# Mutating a minibinder against a phage head-tail joining protein

A phenylalanine stood out from a strand of the target, offering its aromatic ring as a resting place for a binder helix. The target was a phage head-tail joining protein from Alphaproteobacteria, possibly a single domain of it, and the binder was a 71-residue minibinder. All structures and binding effects here came from computed models, not measurements.

Target sequence: MKRPVLNRKLSLEEPVRTPDGAGGFTQSWQVLGEHWAQVKPGSGRERAAGFATVSSIAFRITVRAAPDGAPSRPKPDQRFRDGSRIFRILAVTEADAGAQFLTCFAQEEVSA

Starting binder: RPPVILLFYPDGDPRAVRRYARRHGVEGNSVIVPAKNDEARQIVIAYYRELYGEVRPIDLTAADLAPYENQ

In silico complex, binder last:
């Protein structure tokens, strides 16, 4: 893998469900940490795999690999935030021993 | 080139998956992938198929990983 250029600062967030007092839940997001990242558009194959929707765009987000088990290590169902831009993480790829980076396959939620 | 082996696991410690890869002799030719559903699985398969042409997806279960937990 060519060395990625980590030039975007993103906040990693996890979902938190809170009772709404009416028998249901509201979902909010808790910040786990900040990551310098490379953000690139995803390929057509990611769109063909069905994770792209009318209101989403596929991206590949590369970060330095936090240690195994660390709270700041990205996981599926978490998201990255860059101001008003939201990137929901669908998958994370991990290399074997010696891997220094993670690639997160994400969808940007785009308001209509 | 030999196919890239994709070791998918739904939950658990990535360290156990790395130990699995080492024990089964695929550490240098595999990628460990946390994936909770088929959509995530298919995204990663498509990515590596584009890069390498042939991939071998392997879905690891809790039973597969149990011998490698807490080592």
């Amino acid at each position: 893998m060519k060395r990625p250029v980590l030039n975007r600062k993103l906040s990693l967030e996890e979902p938190v469900r809170t009772p709404d007092g009416a028998g249901g839940f509201t979902q909010s997001w808790q910040v786990l940490g900040e990551h310098w990242a490379q953000v690139k558009p995803g390929s057509g194959r990611e769109r063909a795999a069905g994770f792209a929707t009318v209101s989403s765009i596929a991206f590949r987000i590369t970060v330095r690999a936090a240690p195994d088990g660390a709270p700041s290590r990205p996981k599926p169902d978490q998201r990255f935030r860059d101001g008003s831009r939201i990137f929901r993480i669908l998958a994370v790829t991990e290399a074997d021993a010696g891997a220094q980076f993670l690639t997160c396959f994400a969808q940007e939620e785009v308001s209509a | 080139r030999p196919p890239v082996i994709l070791l998918f696991y739904p939950d658990g410690d990535p360290r156990a998956v790395r130990r699995y890869a080492r024990r089964h002799g695929v550490e240098g030719n595999s990628v460990i992938v946390p994936a909770k559903n088929d959509e995530a699985r298919q995204i990663v398969i498509a990515y590596y198929r584009e890069l390498y042409g042939e991939v071998r997806p392997i879905d690891l279960t809790a039973a597969d990983l149990a011998p490698y937990e807490n080592q």

Initially, I43, V44 and Y47 in the binder's second helix lay against that phenylalanine, F105. P34 in its second strand met target P76 and V92, while its first helix reached target D68. Each variant was made from, and compared with, the best design so far, called the incumbent.

Variant 1. A35F replaced a second-strand alanine that had no steady target contact. The substitution greatly enhanced predicted affinity and was carried forward. The ring only grazed target P76, L90 and A91, but binder P34 and K36 gained backbone hydrogen bonds to target V92 and L90, respectively. The benefit may have come from better strand pairing around the mutation.

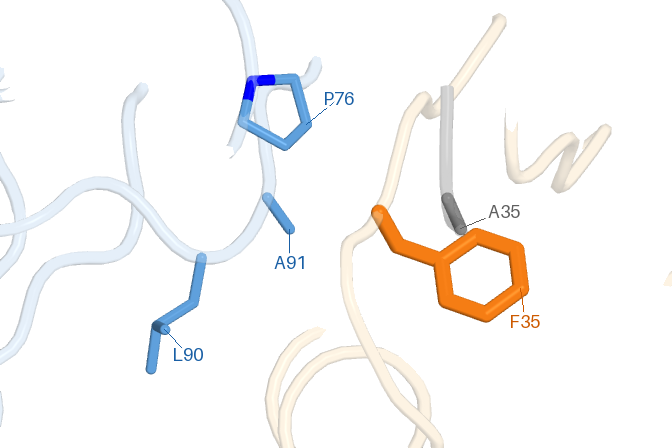
A35F beside target P76, L90 and A91, with the old side chain gray, the new one orange and target residues blue. These views use one predicted model apiece and draw its polar contacts as dashes; the text counts only contacts that most of the models share.

Variant 2. V31I enlarged a second-strand valine that rested against target E94. Predicted affinity after the mutation was essentially unchanged, and the incumbent stayed. Isoleucine only brushed target T93 and E94, and extra hydrocarbon presumably offered these polar residues little.

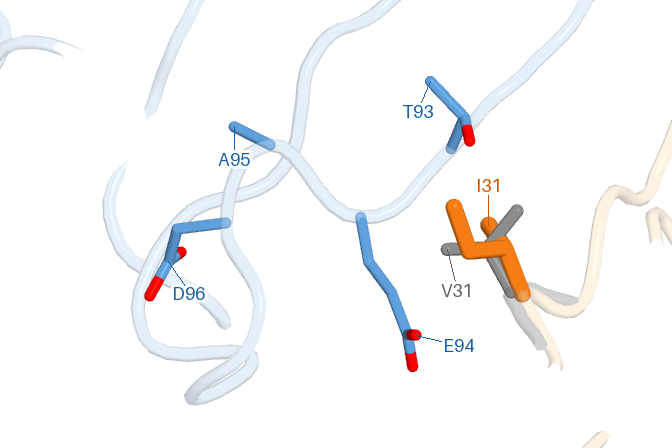
V31I beside target T93, E94, A95 and D96.

Variant 3. V31T exchanged the same valine beside target E94 for threonine. The change helped modelled binding and entered the incumbent. Threonine resembles valine in shape but carries a hydroxyl, and its new hydrogen bond to E94 probably explained the gain.

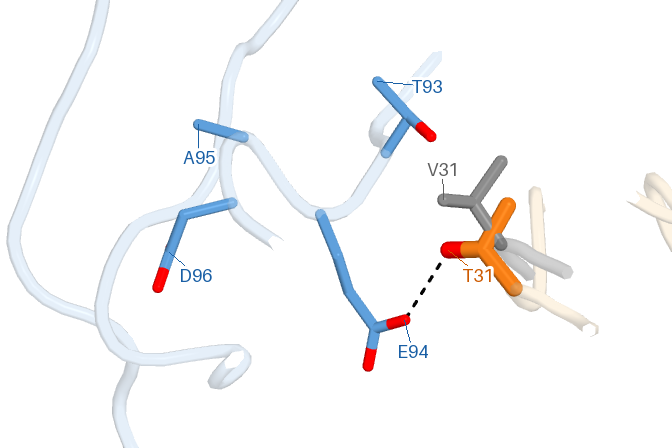
V31T beside target T93, E94, A95 and D96.

Variant 4. P34R was tried at the strand proline that touched target P76 and paired with the V92 backbone. Binding dropped, according to the model, so the incumbent stood. Arginine kept those contacts and formed a salt bridge to target E94, but the pose shifted, and binder R18 lost its own bridge to E94 and its packing against D68. The arginines may have competed for the glutamate.

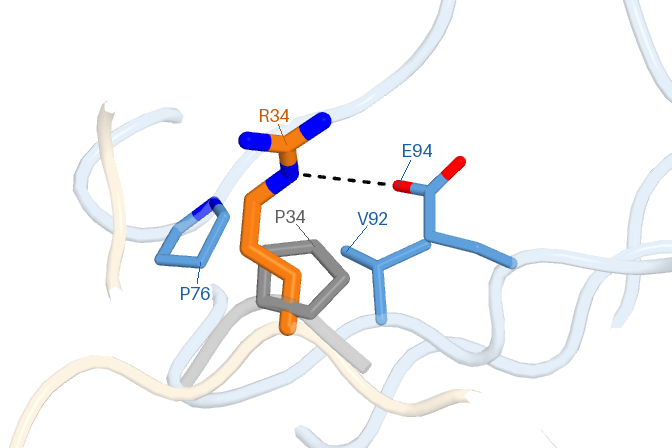
P34R with target P76, V92 and E94.

Variant 5. P34R, at the proline beside target P76 and V92, was combined with Q42R, at a second-helix glutamine without a steady partner. The substitutions reduced predicted affinity and were not kept. R42 hydrogen-bonded to the backbone of target A49, but the pose shifted and R34 again replaced R18 as the salt-bridge partner of target E94. The added bond apparently could not compensate.

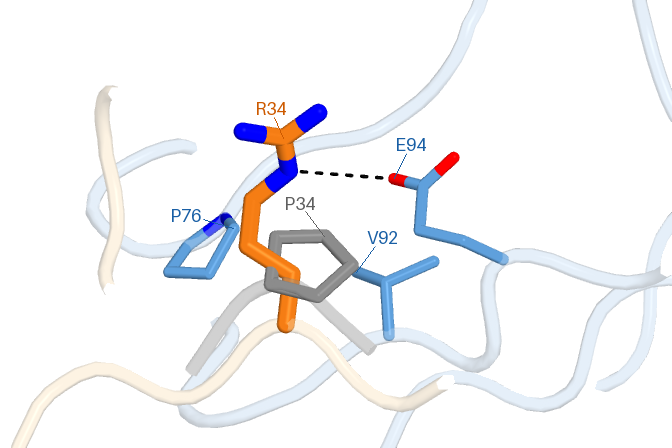
The P34R mutation of this pair, with target P76, V92 and E94.

Variant 6. V26L lengthened a binder loop residue that made no lasting target contact. Computed affinity afterward was about the same, leaving the incumbent in place. Leucine found no partner either, which probably explained the indifference.

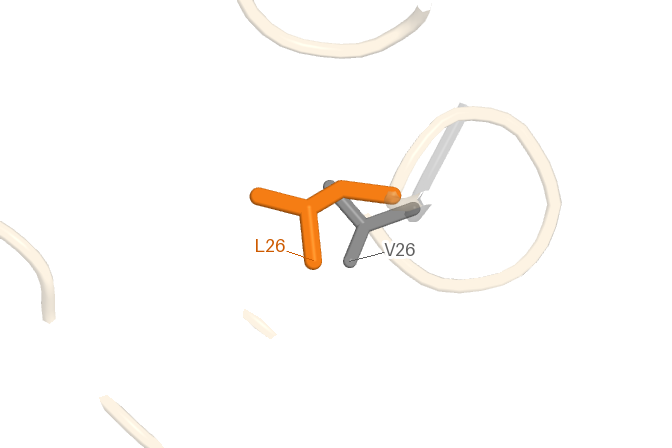
V26L, with no target residue near enough to draw.

Variant 7. F35M replaced the strand residue grazing target P76, L90 and A91, while E50Y replaced a second-helix glutamate lightly touching target R45. The changes badly hurt predicted binding and were discarded. M35 settled against A91 and Y50 against R45, while binder I43 lost contact with target E46. Removing either the ring or a negative charge near R45 could have been costly, but their effects could not be separated.

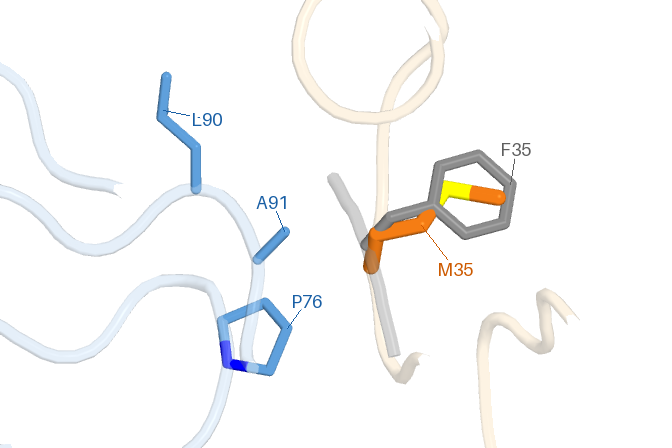
F35M with target P76, L90 and A91.

Variant 8. Q42R was tried alone, at the helix glutamine with no regular target partner. Modelled binding held steady, and the incumbent remained. This time arginine made no stable contact, suggesting that its earlier bond to target A49 depended on the shifted pose.

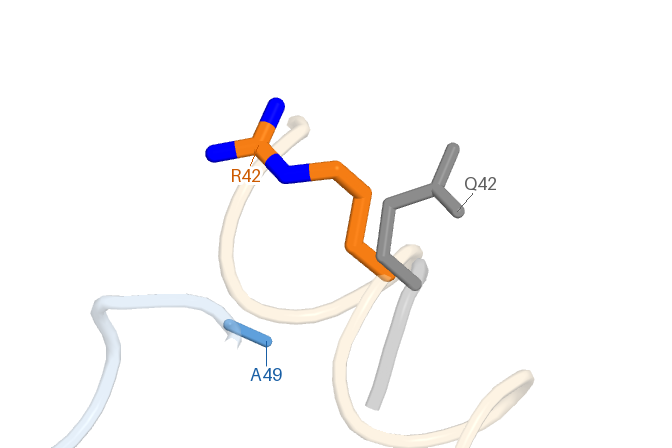
Q42R near target A49.

Variant 9. R15P replaced a first-helix arginine lying against target D68. The substitution reduced predicted affinity and was dropped. Proline still touched D68, though binder I43 lost its packing with target E46. Proline lacks both a positive charge to complement aspartate and the backbone hydrogen used in helical bonding, and either might have mattered.

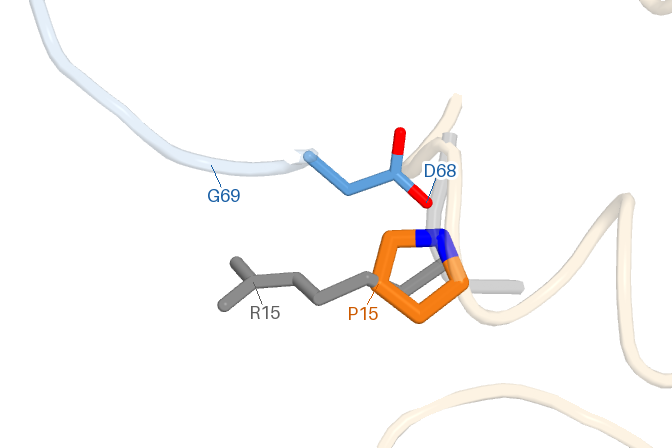
R15P with target D68 and G69.

Variant 10. F35Y added a hydroxyl to the binder ring skimming target P76, L90 and A91. Expected affinity after the mutation was little changed, so phenylalanine stayed. Tyrosine made the same light contacts, and its hydroxyl seemed to add nothing.

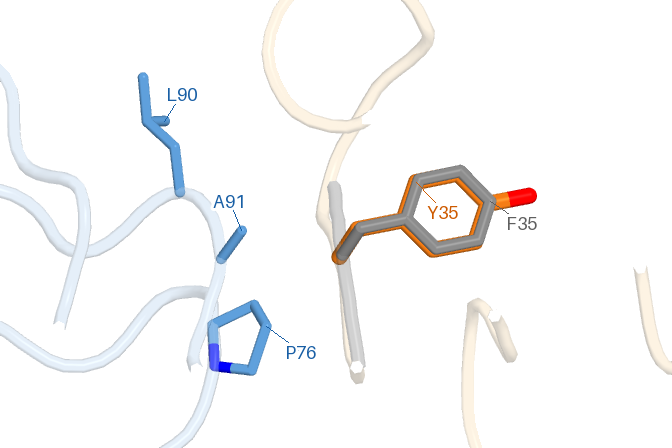
F35Y with target P76, L90 and A91.

Variant 11. R18S shortened the first-helix arginine that formed salt bridges with target D68 and E94 while sitting near the like-charged R73. The change severely hurt modelled binding, and arginine was retained. Serine scarcely reached D68 and could form neither bridge. Attraction to the acids evidently outweighed any repulsion from R73.

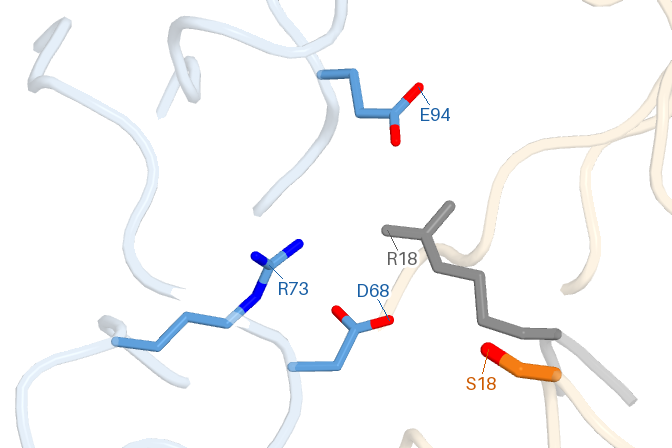
R18S with target D68, R73 and E94.

Variant 12. K36P was tried at a binder loop lysine that formed a salt bridge with target D77, lay against L90 and hydrogen-bonded to the L90 backbone. Binding fell steeply in the model, and the incumbent stood. Proline touched target P76 instead, and binder P34 also lost its backbone bond to target V92. With neither a charge nor an amide hydrogen, proline probably undid the salt bridge and the strand pairing together.

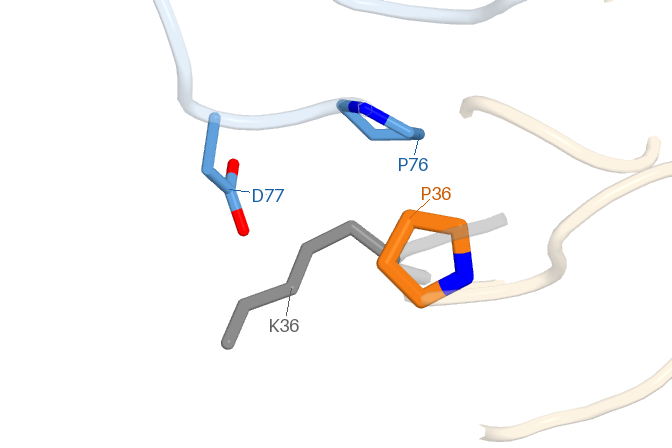
K36P with target P76 and D77, the old binder overlaid on the new pose.

Variant 13. V26L, at the loop valine without a steady contact, was paired with P34R, at the strand proline against target P76 and V92. Together the substitutions enhanced predicted affinity, and both entered the incumbent. L26 brushed target D96, while R34 kept the proline's contacts and lay near target K75 without bridging to E94. The pose shifted, bringing binder R18 and A21 against target D96 and binder E27 against target A97, at the expense of some D68 packing and the hydrogen bond from T31. Separately, V26L had been neutral and P34R harmful, so the gain seemed to depend on a pose they favored jointly.

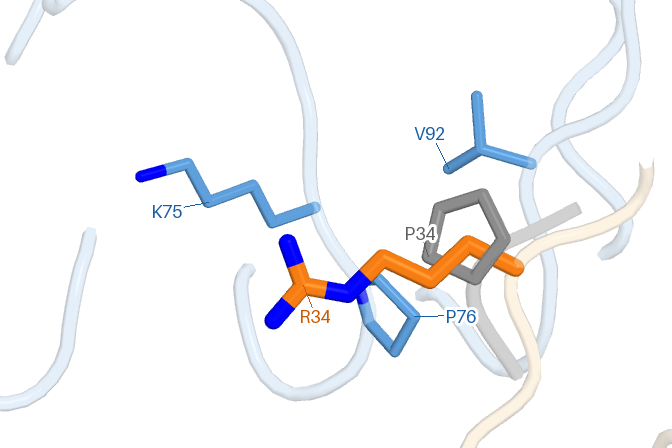
The P34R mutation of this pair, with target K75, P76 and V92.

Variant 14. L26M replaced the loop leucine that brushed target D96. Predicted affinity after the mutation was reduced, so leucine stayed. Methionine touched D96 just as lightly, and binder Y48 gained contact with target T93, but binder S30 lost a backbone hydrogen bond to D96. Leucine may have supported the loop better than the more flexible methionine.

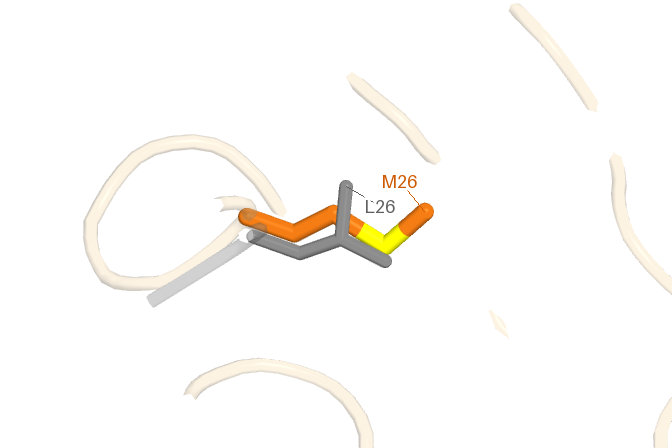
L26M, with no target residue near enough to draw.

Variant 15. S30G removed the side chain of a loop serine that hydrogen-bonded to target D96 through both backbone and hydroxyl. The change greatly hurt computed binding and was rejected. Glycine held no steady contact, and binder A21, E27 and I32 lost packing against target D96 or A97. Losing the hydroxyl while freeing the backbone probably loosened this whole region.

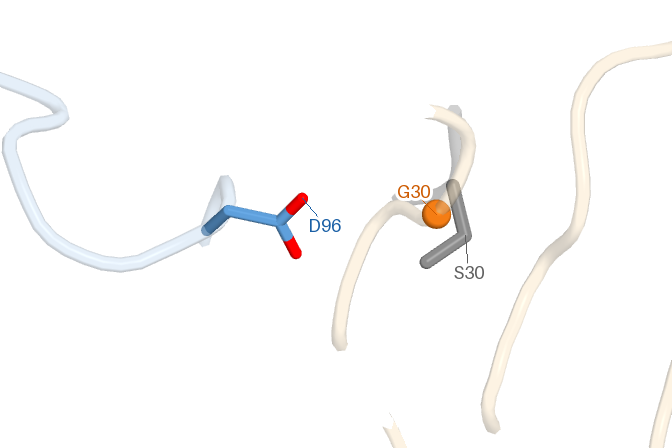
S30G with target D96.

Variant 16. P14L was tried at a first-helix proline in glancing contact with target D68, R73 and E94. Predicted binding held steady, and the incumbent remained. Leucine rested on E94 and hydrogen bonds appeared elsewhere, but binder R15, R18 and I32 each lost some packing. The gains and losses may have cancelled.

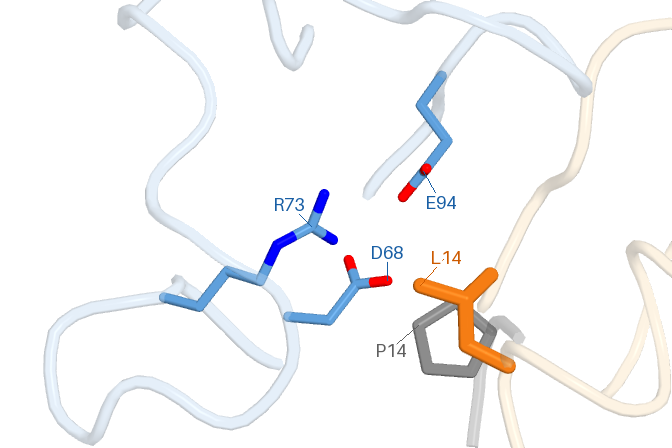
P14L with target D68, R73 and E94.

Variant 17. F35P replaced the strand phenylalanine that skimmed target P76, L90 and A91. The substitution was neutral for predicted affinity and was not adopted. Proline grazed the same residues, so an aromatic ring appeared unnecessary in this background. The contacts did not explain why proline matched phenylalanine when alanine had earlier fallen so far short.

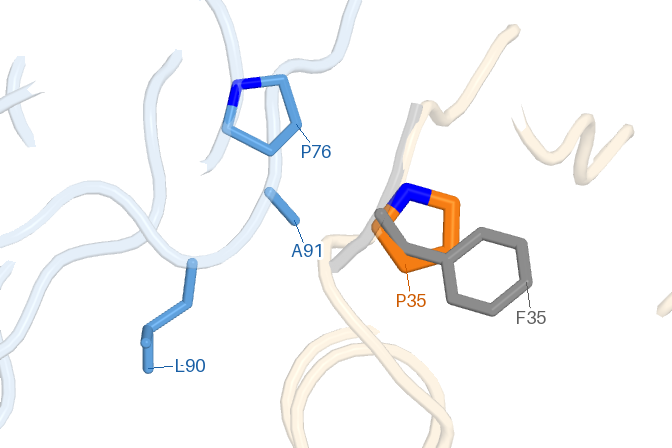
F35P with target P76, L90 and A91.

Variant 18. I43V trimmed a second-helix isoleucine resting on target F105. Modelled affinity afterward was essentially unchanged, and isoleucine stayed. Valine still reached F105 and also met target E46, suggesting that a smaller branched hydrophobe was sufficient.

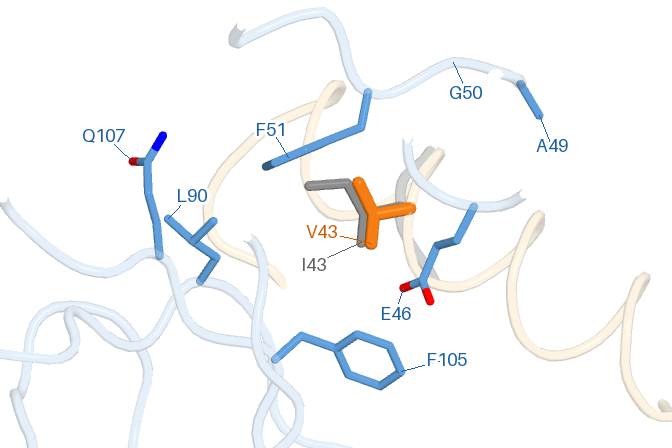
I43V with target E46, A49, G50, F51, L90, F105 and Q107.

Variant 19. Y48F removed the hydroxyl from a second-helix tyrosine lying against target F105. The change was neutral for predicted binding, so the incumbent stood. Phenylalanine touched F105 more lightly, while binder E39 gained a hydrogen bond to target Q107. The hydroxyl had no steady hydrogen bond to the target in the incumbent, which probably made it dispensable.

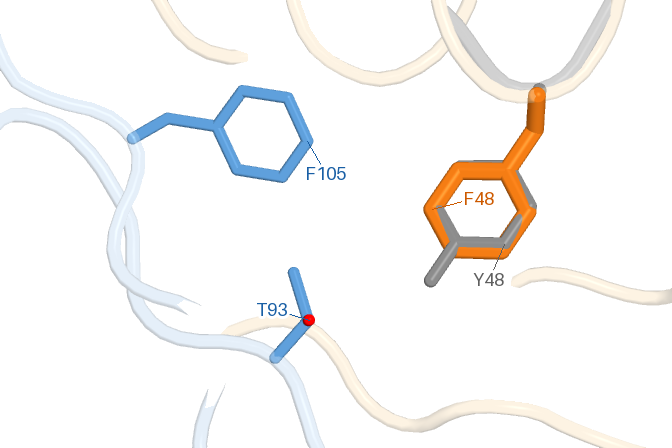
Y48F with target T93 and F105.

The best design overall was variant 13, carrying V26L, V31T, P34R and A35F. It was predicted to bind far better than the starting design, and its interface was modelled with confidence.

Final binder: RPPVILLFYPDGDPRAVRRYARRHGLEGNSTIVRFKNDEARQIVIAYYRELYGEVRPIDLTAADLAPYENQ

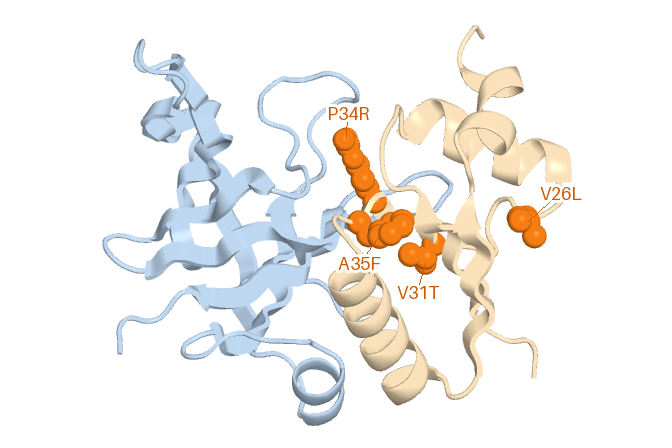
The final complex, with the target pale blue, the binder pale orange and side chains that differ from the start shown as orange spheres.

The predictions favored a binder that paired its backbone along the target, with binder K36, R34, I32 and S30 bonding to target L90, V92, E94 and D96, respectively. Around that pairing, the target's acids called for specific partners: a long, positive side chain at binder position 18 for D68 and E94, a lysine at 36 for D77, and a small hydroxyl-bearing residue at 30 for D96. Threonine at 31 helped when introduced, although its hydrogen bond did not survive the later shift in pose. Arginine at 34 was favored only alongside leucine at 26.

Target F105 was covered by hydrophobic and aromatic side chains at binder positions 43, 44, 47 and 48, with valine tolerated at 43 and phenylalanine at 48. At 35, the predictions strongly preferred phenylalanine to alanine, and tyrosine or proline did about as well as phenylalanine where tried. They argued against serine at 18, glycine at 30, proline at 15 or 36, methionine in place of leucine at 26, and the combination of F35M with E50Y.